User: The target is a DnaD domain-containing protein from Domibacillus.

Target sequence: MTEDERKIITYVREVSTAQLVQELSDGKLLGTDLRAIGKLRLYRLPEEVKNVLLYCAKCKMSKHINYRDVYKIAARWNRLRVQTAEEAFELAKQEGCFQQQK

Starting minibinder: GKIRIRIEREGDRSYLKDENGNVLASAPVGQAETEEELYQEYYELVDSIAEVTLKYNVDEESIEEAFDVAEEIFDELQ

Predicted structure:
């Protein structure tokens, strides 16, 4: 796990889901962003796990995952009982999120 | 069985109601004076939809319709 990856893990553990989406959207939220915050509650994931998934959807420096895929991934991660940001982060790499840019 | 839900705006609140008109939850609407307050109003509304959905056995189509209405309210108030 790189230092940058560790910083991402620390960040997603320290913020609420609403705060994360607001910060990653540069303070400009869309209705679809706010809908995702509400709908992700239905998949019964730990907040830090939801935050990893939303980071994948919103981070300008990684491959974007659209919201339709976010909901499919959330259902799968709930079925797999993903419990920690570290677990979620490794699975997100398999989805193509957090690819090296350089 | 499953219940259906809908959103009705009445004054300065949005109400989540079942098909018999019982109020299951509500959230403030149209009271925001700043963009941040508007986001907080919308957070409360979508959070209420989620809470009702987790508490009651709700028809899936009406859940999506409720989120659609919430999005329309947000777009109108921006």
């Amino acid at each position: 796990m790189t230092e940058d990856e560790r910083k991402i893990i620390t960040y997603v553990r320290e913020v609420s889901t609403a705060q994360l989406v607001q910060e990653l959207s540069d303070g400009k939220l869309l209705g679809t962003d706010l809908r995702a915050i509400g709908k992700l509650r239905l998949y019964r994931l730990p907040e830090e796990v939801k935050n990893v998934l939303l980071y994948c959807a919103k981070c300008k420096m990684s491959k974007h995952i659209n919201y339709r895929d976010v909901y499919k991934i959330a259902a799968r991660w709930n079925r797999l009982r993903v419990q920690t940001a570290e677990e979620a982060f490794e699975l997100a790499k398999q989805e193509g999120c957090f690819q090296q840019q350089k | 069985g499953k219940i259906r839900i809908r959103i009705e705006r009445e004054g300065d609140r949005s109400y989540l109601k079942d098909e018999n008109g019982n109020v299951l939850a509500s959230a403030p609407v149209g009271q925001a004076e700043t963009e941040e307050e508007l986001y907080q109003e919308y957070y409360e509304l979508v959070d209420s939809i989620a809470e009702v959905t987790l508490k009651y056995n709700v028809d899936e189509e009406s859940i999506e319709e409720a989120f659609d209405v919430a999005e329309e309210i947000f777009d109108e108030l921006q």

Reply: All structures and outcomes here are computed predictions, not laboratory measurements.

User: What does F67Y do to the binder?

Reply: The calculation strongly disfavors it. Phe67, on the binder's second helix, rests against the target's Arg35, Gly38 and Lys39, and with tyrosine the model finds no reliable binding arrangement. The added hydroxyl may be hard to accommodate there.

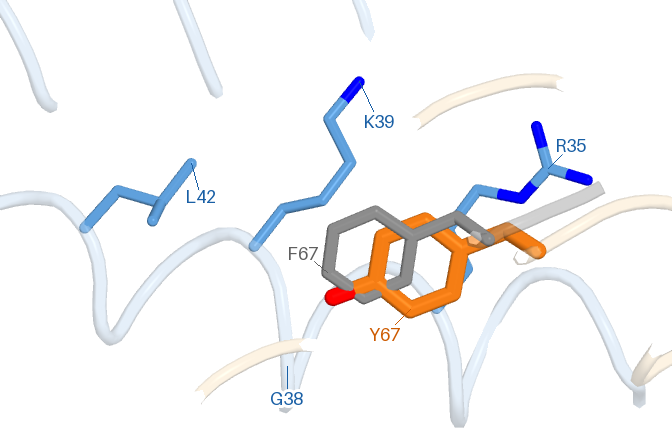
F67Y beside target Arg35, Gly38, Lys39 and Leu42, with the old side chain gray, the new one orange and target residues blue. Here and below, any dashes link polar atoms that lie close in one sampled model; the discussion ignores those that don't recur across predictions.

User: What about F74Q, on the same helix?

Reply: This mutant is far less likely to bind, by the model. Phe74 covers target Leu30, Gly31 and Leu34, whereas the glutamine version cannot be placed with confidence. A polar amide is probably a poor match for that hydrophobic patch.

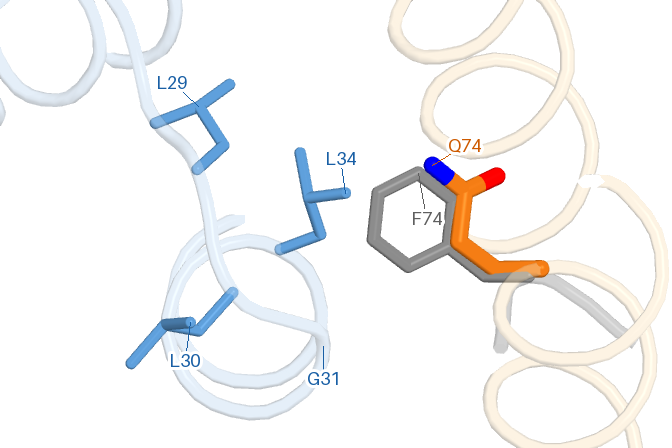
F74Q laid onto the parent's pose, near target Leu30, Gly31 and Leu34.

User: And V46H, on the first helix?

Reply: It is predicted to bind much more weakly. Val46 sits against target Gly38, where the lack of a side chain allows a close approach. Histidine may be too large or polar for that spot, though the mutant's pose is too uncertain to tell.

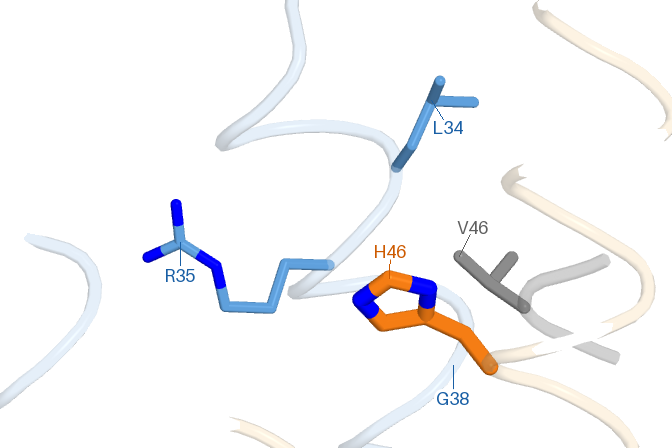
V46H with target Leu34, Arg35 and Gly38.

User: How does D47N fare?

Reply: It is favored by the calculation and becomes the parent. On the first helix, Asp47 forms a salt bridge with target Arg41, and Asn47 makes a hydrogen bond instead. Binder Glu51 already pairs with that arginine, so a neutral partner of similar size may suffice.

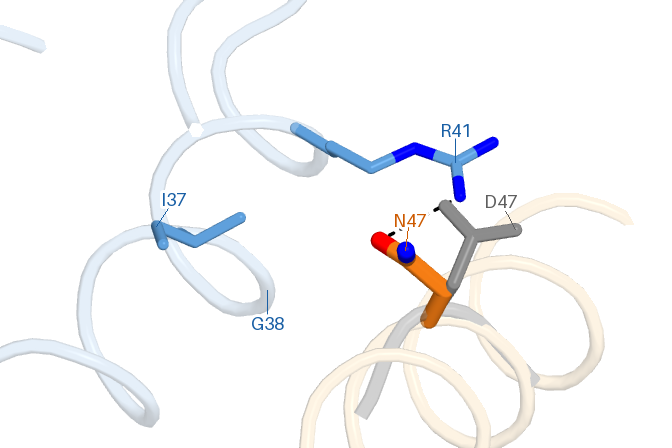
D47N with target Ile37, Gly38 and Arg41.

User: What happens with N47Q?

Reply: Predicted binding is much weaker than the parent's. Gln47 still hydrogen-bonds to target Arg41 and also leans against it, but hydrogen bonds disappear between binder Glu36 and target Gln22, and between binder Tyr39 and the target's Leu29 backbone. The extra methylene may displace the helix. Asn47 stays.

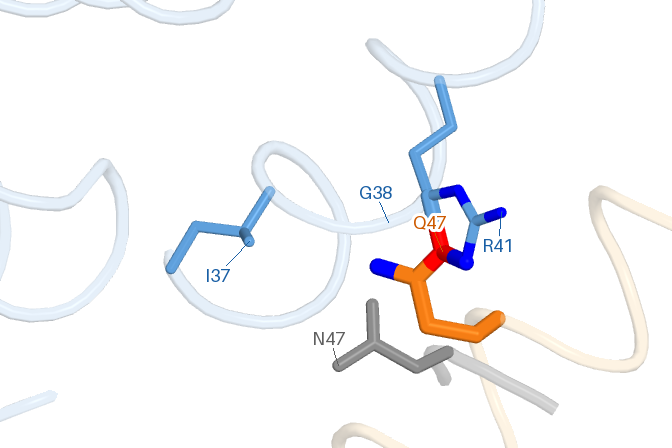
N47Q with target Ile37, Gly38 and Arg41.

User: What about L16V+E51D?

Reply: The pair is predicted to bind more tightly, and both substitutions carry forward. Binder position 16, on the second strand, has no consistent target contact either way. On the first helix, Asp51 keeps the salt bridge to target Arg41 but gives up glutamate's packing against it, while binder Glu71 gains contact with target Thr32. Neither substitution can be credited alone.

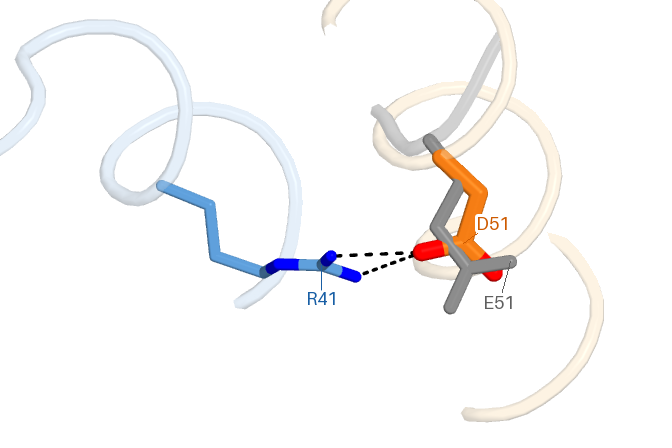
E51D with target Arg41.

User: And E71D?

Reply: The model makes this mutant far less likely to bind. On the second helix, Asp71 preserves the salt bridge to target Arg35 but loses Glu71's contact with target Gly31 and Thr32. Binder Glu36 and Tyr39 also lose their hydrogen bonds. New contacts, from binder Tyr42 to target Arg35 and binder Phe67 to target Leu42, do not compensate. Reach seems to matter alongside charge.

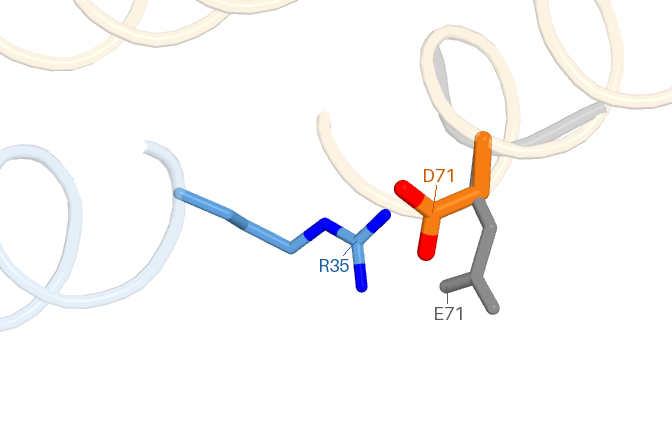
E71D with target Arg35, the parent laid onto the mutant's pose.

User: What does Y43E do?

Reply: Predicted binding is essentially unchanged, and the parent keeps tyrosine. Tyr43, on the first helix, nestles among target Ala18, Leu29, Leu34 and Ile37, whereas glutamate only grazes Ala18 and Ile37. The contacts do not explain why losing this packing is tolerated.

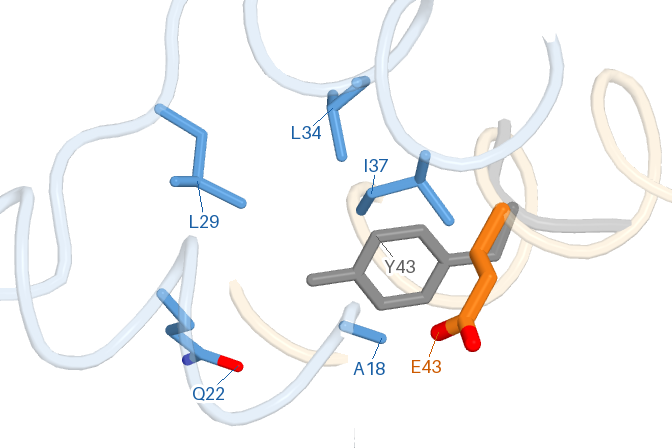
Y43E with target Ala18, Gln22, Leu29, Leu34 and Ile37.

User: How about T53Q?

Reply: It is heavily disfavored by the calculation. Either residue touches target Leu42 from the first helix, but with glutamine, binder Glu36 loses its hydrogen bond to target Gln22 and binder Phe67 leaves target Gly38. The longer side chain may alter how the helices settle.

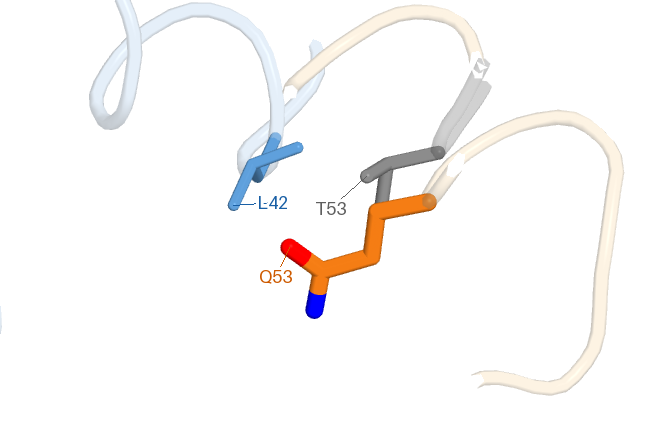
T53Q with target Leu42.

User: What comes of D51A+L54K?

Reply: This mutant is predicted to bind far more weakly. Ala51 cannot form the salt bridge to target Arg41, and Lys54 trades leucine's contact with target Leu42 for a glancing one with Arg41. That arginine also loses its contact with binder Ala50 and its hydrogen bond to the binder's Asn47 backbone, although Asn47 now packs against it. Removing an acid and adding a positive charge near arginine is plausibly unfavorable, but the two effects cannot be separated.

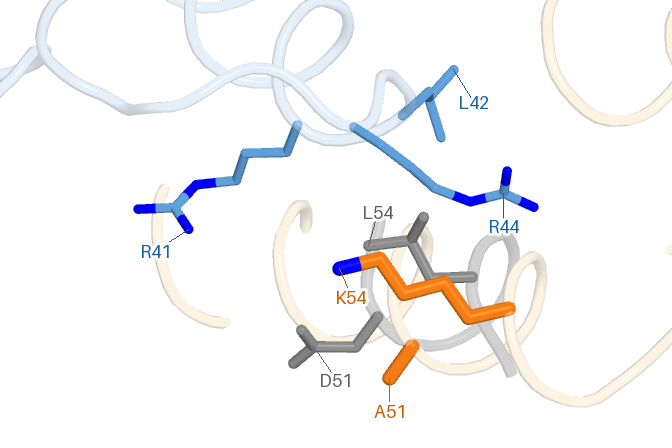
D51A+L54K with target Arg41, Leu42 and Arg44.

User: What does F67Y do in the current parent?

Reply: It is less likely to bind, by the model, so Phe67 stays. Tyrosine retains the contacts with target Arg35 and Lys39 but not Gly38. Binder Val46 also leaves target Gly38 and binder Thr53 leaves target Leu42, while binder Leu54 picks up target Arg41. Again, the hydroxyl appears to hinder a close fit.

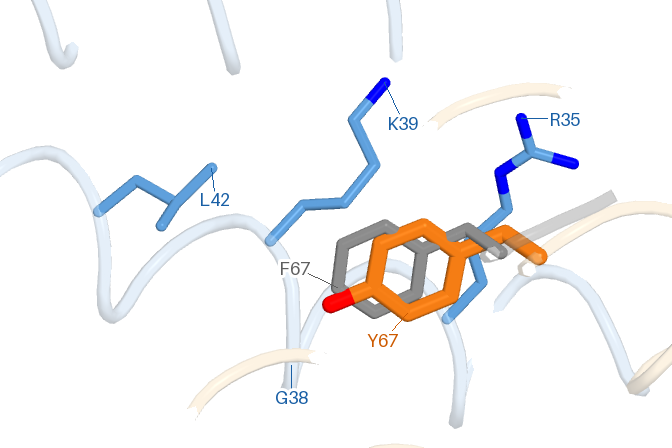
F67Y with target Arg35, Gly38, Lys39 and Leu42.

User: And Y42H?

Reply: The calculation favors it, making this mutant the parent. Like tyrosine, His42 on the first helix lies against target Leu34. Elsewhere, binder Leu54 gains contact with target Arg44, and binder Tyr39 loses its hydrogen bond to the target's Gly27 backbone. The smaller ring may let the helix sit differently, though the contacts give no clear reason for the gain.

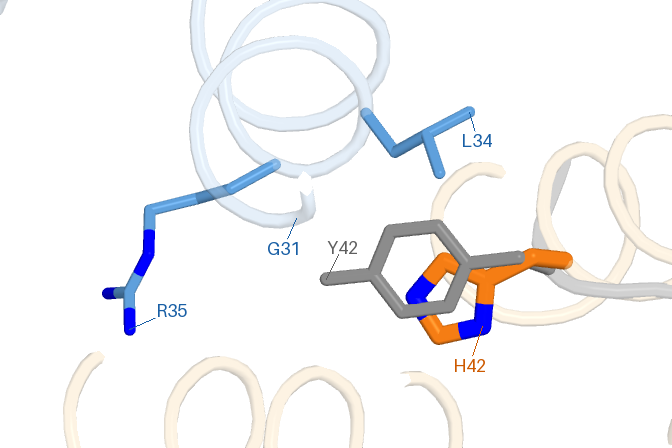
Y42H with target Gly31, Leu34 and Arg35.

User: How does Y39I compare?

Reply: Much weaker binding is predicted. Tyr39, on the first helix, touches target Gln22 and Leu29 and hydrogen-bonds to the Leu29 backbone. Isoleucine keeps only the Leu29 packing. The salt bridge from binder Glu35 to target Lys28 also goes, as does the hydrogen bond from binder Glu36 to target Gln22, suggesting that tyrosine anchors this end of the helix.

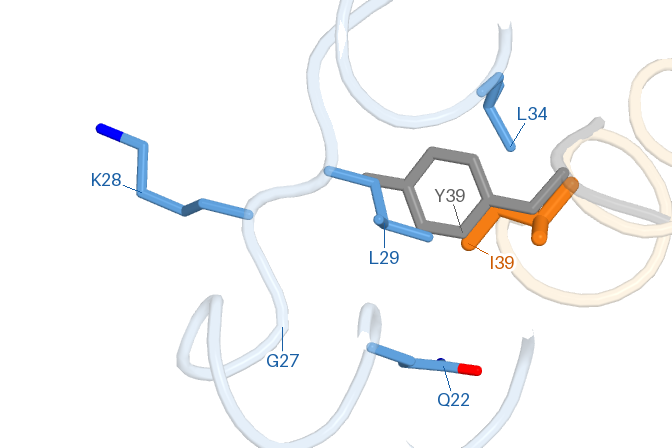
Y39I with target Gln22, Gly27, Lys28 and Leu29.

User: What about A50Q+Q78D?

Reply: By the model, it is far less likely to bind. Ala50, on the first helix, fits against target Gly38 and Arg41, while the binder's terminal Gln78 only brushes target Leu29. The mutant has no dependable pose. Crowding at position 50 is a reasonable guess, but Q78D may contribute.

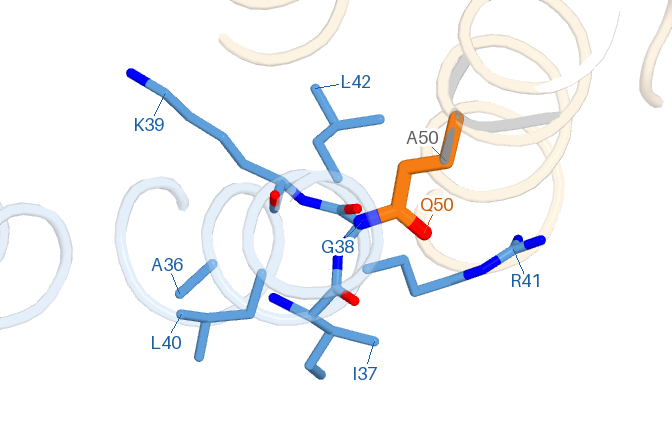
A50Q laid onto the parent's pose, near target Gly38, Arg41 and Leu42.

User: And D51Y+F67D?

Reply: The pair is strongly disfavored by the calculation, and no trustworthy complex emerges. Tyrosine removes the charge that pairs with target Arg41, and aspartate removes the ring lying across target Arg35, Gly38 and Lys39. Either loss could be responsible.

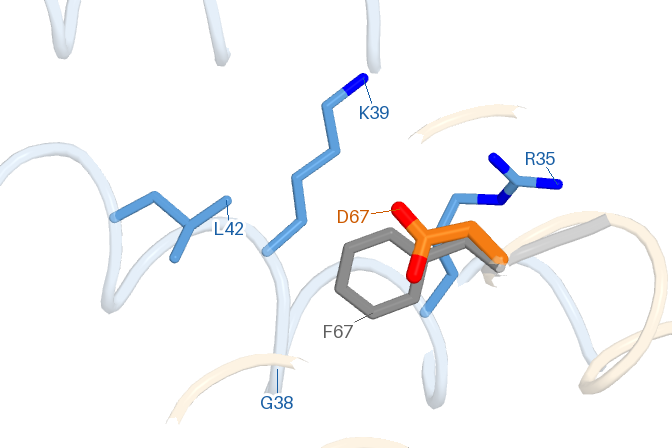
F67D laid onto the parent's pose, near target Arg35, Gly38 and Lys39.

User: What does H42W+A50L do?

Reply: It is predicted to bind much more weakly. In the parent, His42 meets target Leu34 and Ala50 meets target Gly38 and Arg41; the mutant's placement is uncertain. Both substitutions add bulk to the first helix's binding face, and either might hold it away from the target.

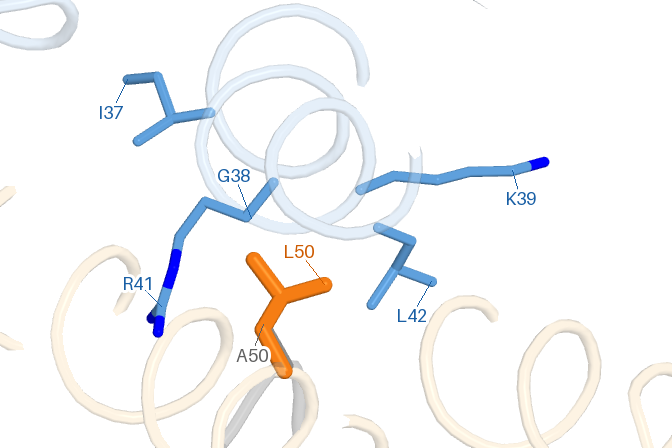
A50L laid onto the parent's pose, near target Gly38, Arg41 and Leu42.

User: How about E64R+E71W?

Reply: Binding becomes far less likely, by the model, which settles on no convincing pose. On the parent's second helix, Glu64 forms salt bridges with target Arg35 and Lys39, and Glu71 pairs with Arg35 while touching target Gly31 and Thr32. Arginine may repel this basic patch, and tryptophan replaces a charge with bulk, but their separate effects are unknown.

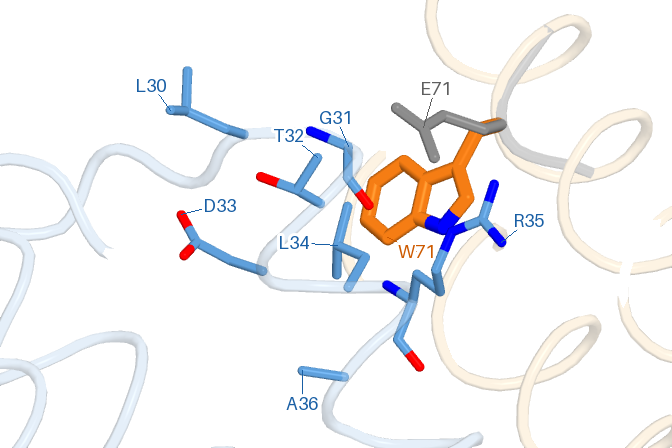
E71W laid onto the parent's pose, near target Gly31, Thr32 and Arg35.

User: Which design comes out best, and what does this target want from a binder?

Reply: The best carries L16V+Y42H+D47N+E51D. It is strongly favored over the starting design by the calculation, and its interface is modelled with confidence.

Final sequence: GKIRIRIEREGDRSYVKDENGNVLASAPVGQAETEEELYQEHYELVNSIADVTLKYNVDEESIEEAFDVAEEIFDELQ

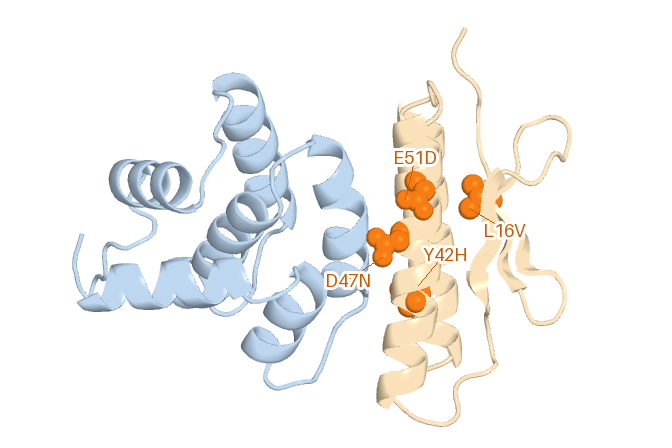
The final complex, with the target pale blue, the binder pale orange and side chains that differ from the start as orange spheres.

The predictions favor two binder helices fitted closely around the target's Gly31 to Leu42 stretch. Compact residues suit binder positions Val46, Thr53 and probably Ala50, which changes only in double mutants. Phenylalanine is preferred at binder positions 67 and 74, over the target's glycines, and tyrosine at 39, where it bonds to the target's backbone. Histidine is favored over tyrosine at binder position 42, while 43 tolerates glutamate despite losing packing.

Around target Arg41, the favored binder combination is neutral Asn47 and acidic Asp51, with Leu54 nearby. Target Arg35 and Lys39 appear to want acidic partners, supplied by binder Glu64, Asp68 and Glu71, with glutamate's full length at 71. The predictions argue against adding bulk near target Gly38, making the two phenylalanines more polar, lengthening binder Asn47 and, more tentatively, placing positive charges opposite the target's basic residues.